The target is a PilZ domain-containing protein from Parasphingorhabdus, and the sequence used may represent a single domain of it. Its binding site spans a group of β-strands, the loops around them and a short helical stretch.

Target sequence: MMQRQFKRGDHRVSTRSGVEILSEVREPGFGRVEAMIIDLSLTGFRMRCMTRLSGEKHIFMTLPSFAAIESRICWIESDYYGCEFVHGLHPAVFDHIVSRYPTLKVTGG

The starting design is a 71-residue minibinder with three helices: MKSEAELRREFAERLERRYPRDVRRYAEAAERALRAFEEGASDEELARLSDRMGRYLRRFRRLYEEFLAGQ

Co-folded model of the target and the binder:
Amino acid sequence: MMQRQFKRGDHRVSTRSGVEILSEVREPGFGRVEAMIIDLSLTGFRMRCMTRLSGEKHIFMTLPSFAAIESRICWIESDYYGCEFVHGLHPAVFDHIVSRYPTLKVTGG
Amino acid sequence: MKSEAELRREFAERLERRYPRDVRRYAEAAERALRAFEEGASDEELARLSDRMGRYLRRFRRLYEEFLAGQ
Repeated sequence: MMQRQFKRGDHRVSTRSGVEILSEVREPGFGRVEAMIIDLSLTGFRMRCMTRLSGEKHIFMTLPSFAAIESRICWIESDYYGCEFVHGLHPAVFDHIVSRYPTLKVTGG
Repeated sequence: MKSEAELRREFAERLERRYPRDVRRYAEAAERALRAFEEGASDEELARLSDRMGRYLRRFRRLYEEFLAGQ
């Protein structure tokens, strides 16, 4: 099991917002797989991914209709991955994404 | 006593006004990277496009930190 490398307290850099973004991720040398982005900040994100990712190299994750963003996996816990953006996220993009992809309620809207 | 969201919006507006070319070039680089990802581009090409976006993002982060410090 991969050892945890990401510390709690990354919110000291920016606020994390809950989201629900169906995205794709890609490890170098492999194909694209689906992942659900479940929270987002200016510096990183958490995702659920049913495909086991190695975390040995940077990954690319998509923000639909905006970008493919280089990231690194900082920790893995079960099917959940804590990740950091290699270059960060533009504040205006963060605001747009969190407003467009809020966490949905279980019973639906 | 402005919220984080208000500060981010104000910064975005300031960035558009003062550095419109950089904002446009960042948007173009981001779109190019997304398209390359969707088309199955090589790992090297994706990394190169990521580095291009990174130059703009590091500048924007530096400017944002300066903007916040002046609040």

Binder helices 2 and 3 lie across the target strands bearing R26, F60, T62, A68 and E70. Helix 3 continues past target H87 and H90, while helix 1 meets target P91, F94 and D95. All structures and binding outcomes described here come from computation, not experiment. Each step applies an edit to the baseline, the best design up to that point, and is judged against it.

Step 1 is A47L, in helix 3, where the alanine only grazes target F60. The edit is predicted to improve binding. The leucine rests against the F60 ring, probably filling nonpolar space that a methyl group leaves open. L47 becomes part of the baseline.

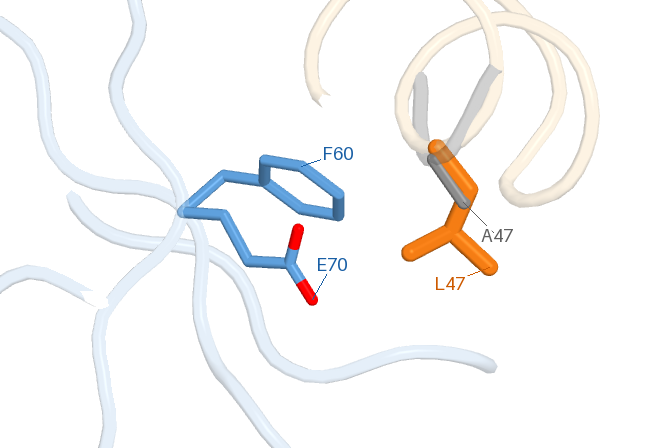
A47L beside target F60 and E70, with the old side chain in gray, the new one in orange and target residues in blue. Throughout, dashed lines are the polar contacts of just the one model drawn; a bond that most other predictions lack is treated as absent in the text.

Step 2, M53R, replaces a helix 3 methionine that lightly brushes target A68. Predicted affinity decreases sharply. The arginine comes near target A68, I69 and E70 without engaging them firmly, and contacts are lost between binder L34 and target T62 and between binder F37 and target V25. A long, charged side chain here may disturb the seating of neighboring helix 2. M53 stays.

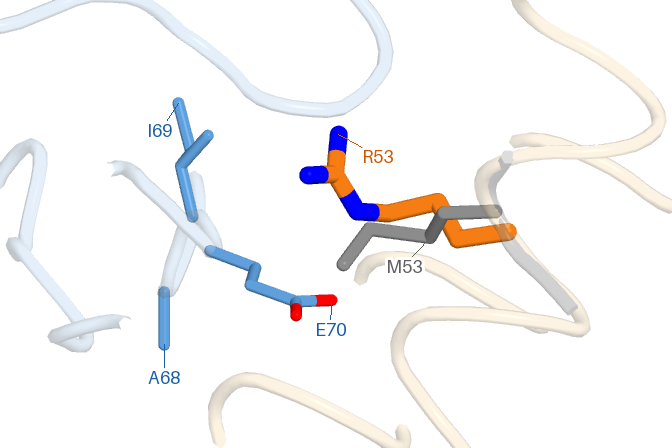
M53R with target A68, I69 and E70.

In step 3, L34R changes a helix 2 leucine that lies against target T62, S65, F66 and A67. The modelled interaction gets weaker. Arginine still reaches S65, F66 and A67 but loses T62, suggesting that it covers this patch less well than a branched, nonpolar side chain. The baseline keeps L34.

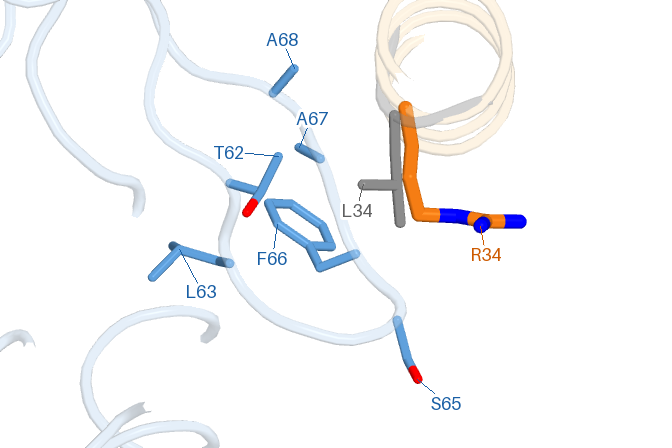
L34R with target T62, L63 and S65 through A68.

Step 4 introduces G54H in helix 3, at a glycine that makes only glancing contact with target H87. This is predicted to destabilize the complex severely, and no reliable binding arrangement emerges. There are thus no new contacts to interpret, but a plausible explanation is that the helix passes too close to H87 to leave room for a ring. Glycine is retained.

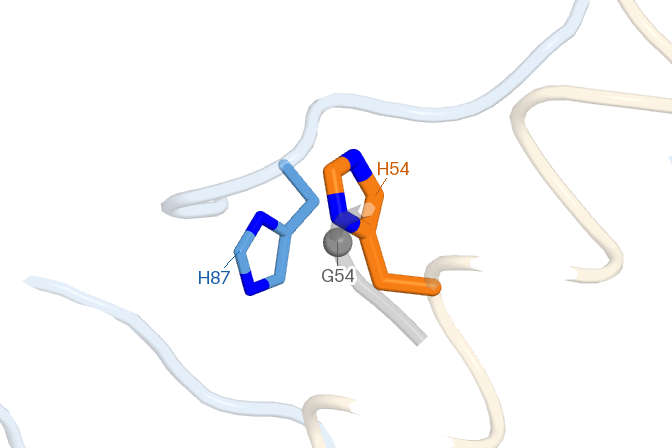
G54H next to target H87.

Step 5 is D43E, near the start of helix 3. The aspartate forms a salt bridge with target R26, leans against P28 and hydrogen-bonds to the backbone of G29. The edit is expected to reduce affinity greatly. Glutamate keeps only the P28 contact, and the binder shifts, separating binder R8 from target D95 and binder L46 from target R26. Since the charge is unchanged, the extra methylene probably puts the carboxylate out of register with its partners. D43 remains.

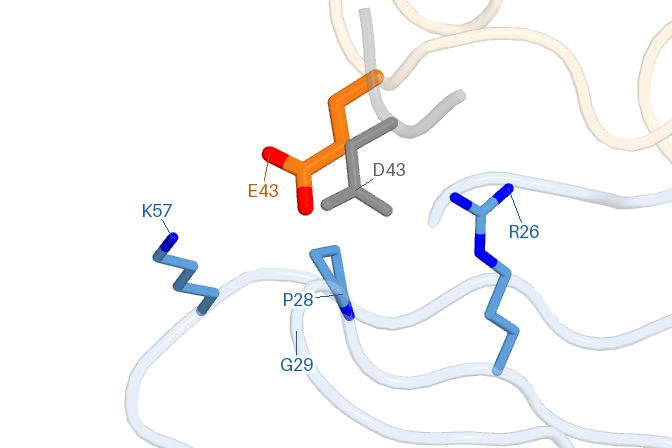
D43E with target R26, P28, G29 and K57.

Step 6, L46Q, concerns a helix 3 leucine in contact with target R26 and F60. Predicted affinity is essentially unchanged. Glutamine keeps the F60 contact but not the one with R26, and binder S50 sits less closely against target E70. A neutral side chain of similar size appears sufficient here, but with no gain the edit is not carried forward.

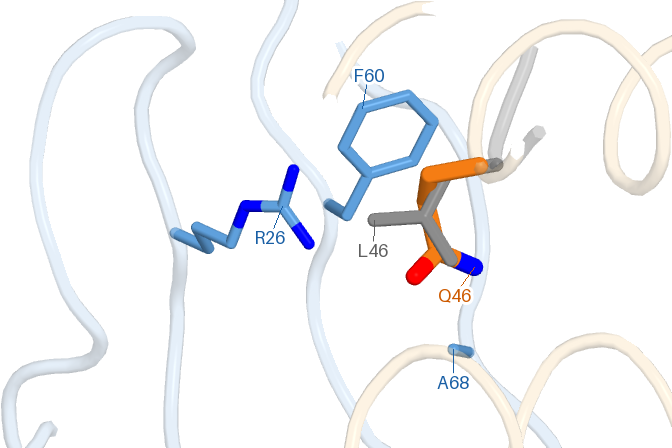
L46Q with target R26, F60 and A68.

In step 7, E4D shortens a helix 1 glutamate that hydrogen-bonds to target T15. The modelled interaction is about as strong as before. Aspartate makes the same hydrogen bond, so this peripheral position seems to accommodate either length of acid. The baseline keeps E4.

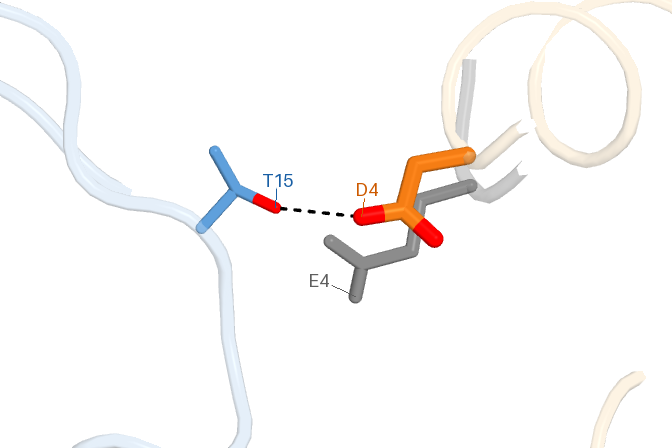
E4D beside target T15.

Step 8 makes L15F in helix 1, where the leucine rests on target H90. The edit is predicted to impair binding. Phenylalanine finds no stable contact with the target, and binder F11 loses its contact with target P91. The larger, rigid ring may fit poorly in the space leucine occupies and displace its neighbor. L15 is retained.

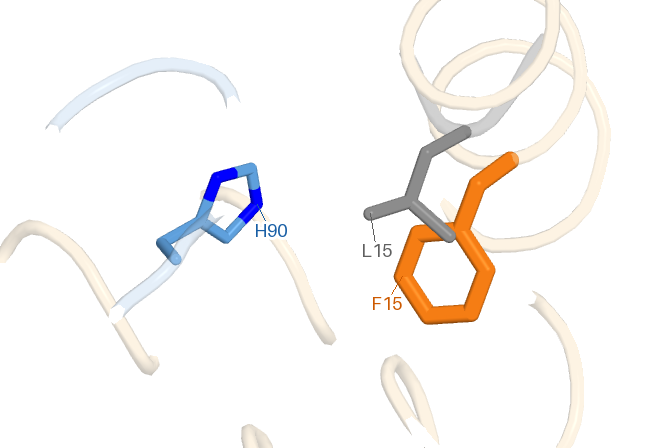
L15F near target H90.

Step 9, L34E, returns to the helix 2 leucine that covers target T62, S65, F66 and A67. Predicted affinity decreases. Glutamate stays against S65, F66 and A67 and adds hydrogen bonds to the backbone of S65 and F66, but like arginine it loses T62. With both charges unfavorable, the likely requirement is nonpolar coverage, which the added hydrogen bonds do not replace. The edit is dropped.

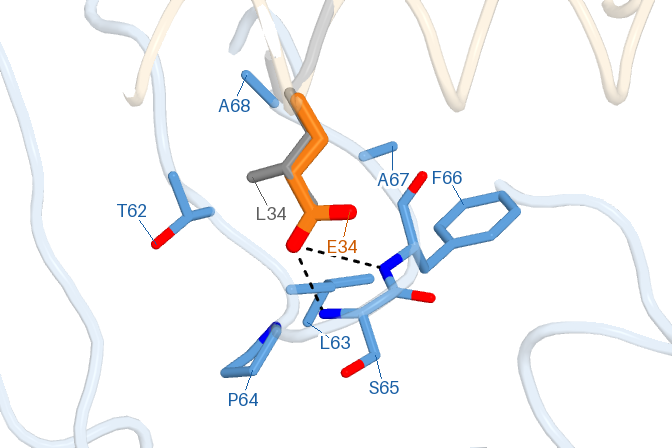
L34E with the target segment from T62 to A68.

Step 10 is E38N, in helix 2, where the glutamate hydrogen-bonds through its backbone to target R32. No appreciable change in binding is predicted. Asparagine preserves the bond, as is reasonable for an interaction that does not use the binder side chain. E38 stays in the baseline.

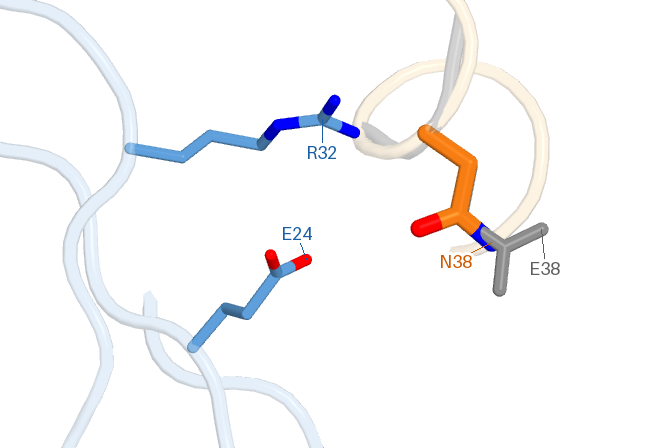
E38N with target E24 and R32.

In step 11, D43Q puts an amide in place of the aspartate that engages target R26, P28 and G29. The modelled interaction gets much weaker, and the binder cannot be placed with confidence. Glutamine has the added length of glutamate and also lacks the charge needed for a salt bridge, so it probably cannot reproduce the aspartate's interactions. D43 is kept.

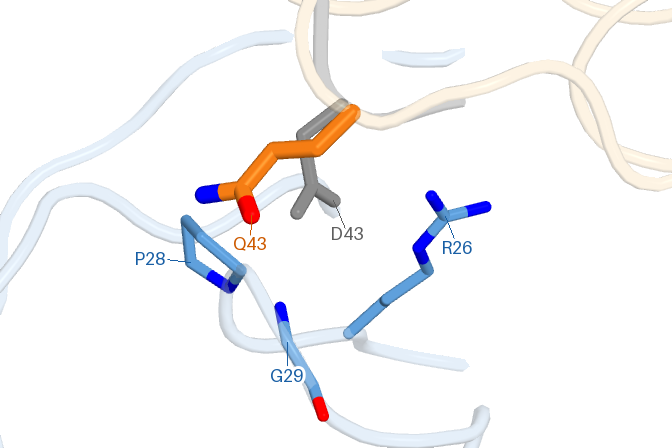
D43Q superimposed on the baseline pose, with target R26, P28 and G29.

Step 12, R8D, reverses the charge of a helix 1 arginine that lies along target P91, F94 and D95 and forms a salt bridge with D95. The edit is expected to reduce affinity. Aspartate merely skims P91. Binder F11 gains contact with target H90, but binder Y26 loses it, and the hydrogen bond from binder E4 to target T15 disappears. The short acid presumably lacks both the reach to cover this helix and the charge to complement D95. The baseline keeps R8.

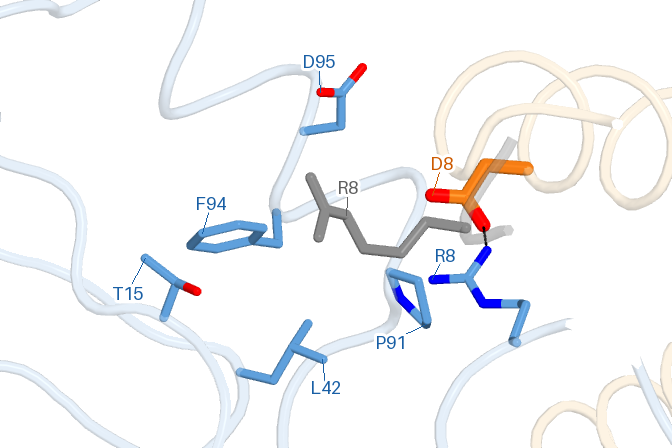
Binder edit R8D with target R8, T15, L42, P91, F94 and D95.

Step 13 is L46K, at the helix 3 leucine that touches target R26 and F60. A large drop in affinity is predicted, with no dependable placement of the binder. Because glutamine is tolerated here, polarity alone is an unlikely cause. More probably, the positive charge is unfavorable beside target R26 and interferes with its pairing to binder D43. L46 remains.

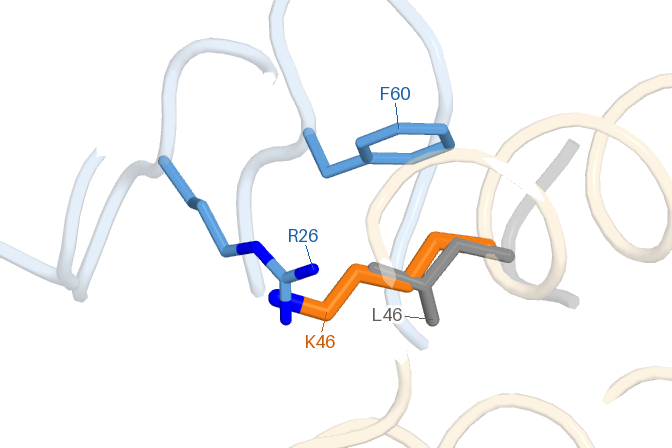
L46K superimposed on the baseline pose, with target R26 and F60.

Step 14, E65D, shortens a helix 3 glutamate that forms a salt bridge with target R12. The predicted stability of the complex hardly changes. Aspartate has no persistent target contact, while binder A12 comes to rest against target A92. The salt bridge may contribute little, as is common for exposed ion pairs, or the new contact may offset its loss. The edit is not adopted.

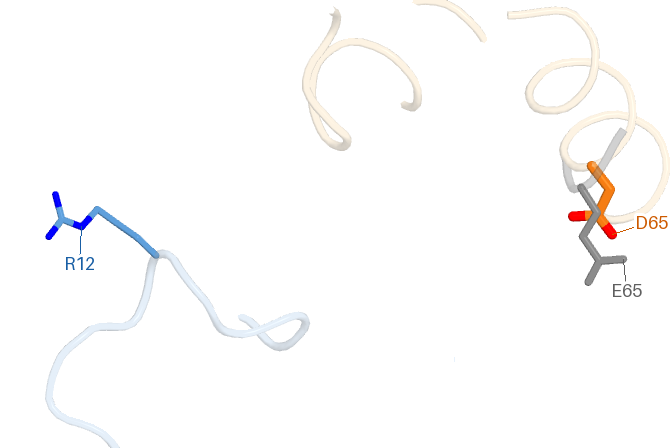
E65D near target R12.

In step 15, D43W places tryptophan where the aspartate meets target R26, P28 and G29. This is predicted to impair binding severely, and no credible bound pose results. The bulky indole offers no negative charge to R26 and may crowd the loop. Taken with glutamate and glutamine, the result points to a need for a short acid in particular. D43 stays.

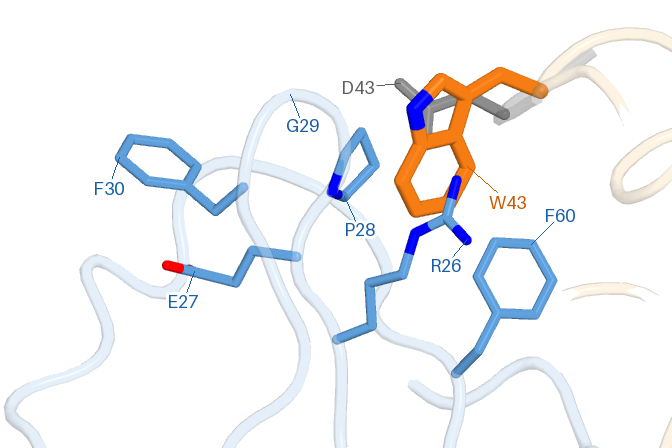
D43W superimposed on the baseline pose, with target R26 through F30 and F60.

Step 16 is L57Q, in helix 3, where the leucine contacts target H87 and H90. The modelled interaction gets stronger. Glutamine runs along target H87, G88, L89 and H90 and hydrogen-bonds to the backbone of L89 and H90. Binder L47 also gains contact with target H58, although binder L46 loses contact with target R26. The amide likely satisfies exposed backbone groups in this loop, which leucine cannot do. Q57 joins L47 in the baseline.

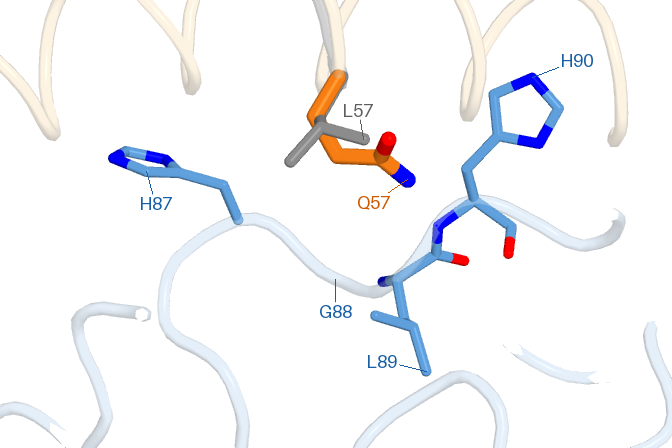
L57Q with the target loop from H87 to H90.

Step 17, A33T, enlarges a helix 2 alanine that has only marginal contact with target A68. The edit is expected to enhance affinity. Threonine sits against A68 and hydrogen-bonds to its backbone, and binder M53 gains contact with target F66 and A67. In exchange, binder A30 leaves target A67, binder S50 sits less closely against target E70, and Q57 loses its hydrogen bond to target L89. A small hydroxyl-bearing side chain seems well suited to this strand, adding a polar link while filling a gap. T33 is carried forward.

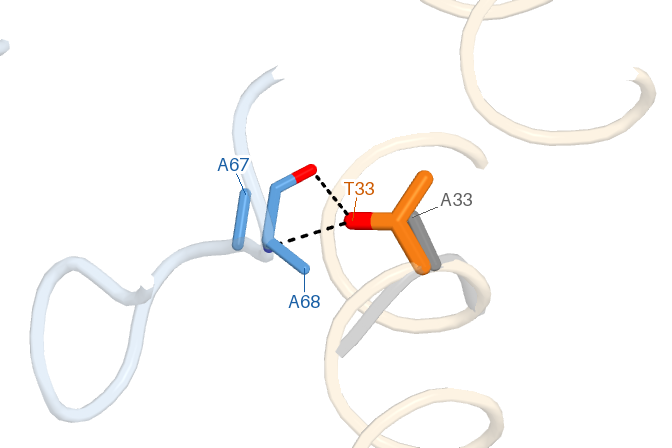
A33T beside target A67 and A68.

Step 18 makes S42I in the loop between helices 2 and 3, where the serine is only loosely in touch with target R26. Predicted affinity decreases steeply, and the binder has no well-defined position on the target. The serine's sparse contact does not explain this. It may cap helix 3 or shape the turn that positions binder A41 and D43, roles that isoleucine would fill poorly. S42 is retained.

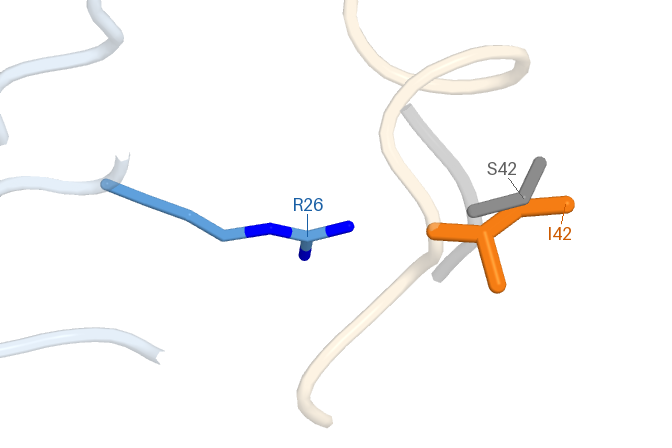
S42I superimposed on the baseline pose, with target R26.

Step 19, F11T, replaces a helix 1 phenylalanine that lies against target P91. The edit is predicted to destabilize the complex. Threonine makes no lasting target contact, and the interface rearranges. Binder Y26, D43 and L47 gain contacts with target V93, H58 and E70, respectively, but the links from binder E4 to target T15, binder R8 to target F94 and binder D43 to target R26 are lost. The ring against proline probably helps hold helix 1 in place. The baseline keeps F11.

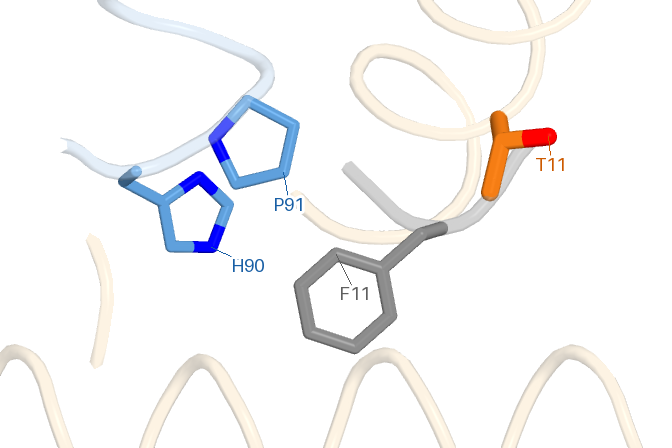
F11T with target H90 and P91.

The best design overall carries A47L, L57Q and A33T. It is predicted to bind much more strongly than the starting design, and its interface is modelled with confidence.

Final sequence: MKSEAELRREFAERLERRYPRDVRRYAEAAERTLRAFEEGASDEELLRLSDRMGRYQRRFRRLYEEFLAGQ

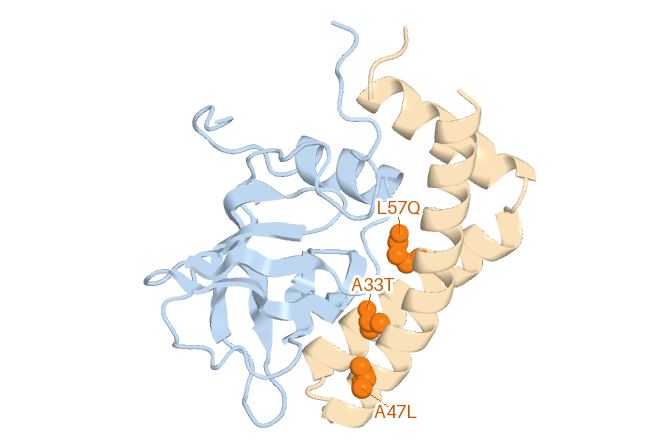
The final complex, with the target in pale blue, the binder in pale orange and the side chains that differ from the start as orange spheres.

The predictions favor a binder that covers the target's strands with nonpolar side chains and places short or neutral polar groups against nearby backbone. Leucine is preferred at binder position 47, against target F60, and at 34, against target T62 and the S65 to A67 stretch. Binder F37 spans much of this surface in the model, although no edit tests it. Threonine at 33 and glutamine at 57 are favored for their reach to the backbone of target A68 and the H87 to H90 loop. Position 43 calls for aspartate, paired with target R26 and the G29 backbone, with serine preceding it at 42. On helix 1, the predictions favor arginine at 8 opposite target D95, phenylalanine at 11 against P91 and leucine at 15 against H90.

The changes to avoid, on the same computed evidence, are a longer or bulkier residue at binder position 43, either charge at 34, and a positive charge at 46 or 53. Added bulk is also disfavored, as histidine at 54, isoleucine at 42 or phenylalanine at 15, as are an acid at 8 and a small polar residue at 11. Conservative edits at 4, 38 and 65, and glutamine at 46, leave predicted affinity about the same.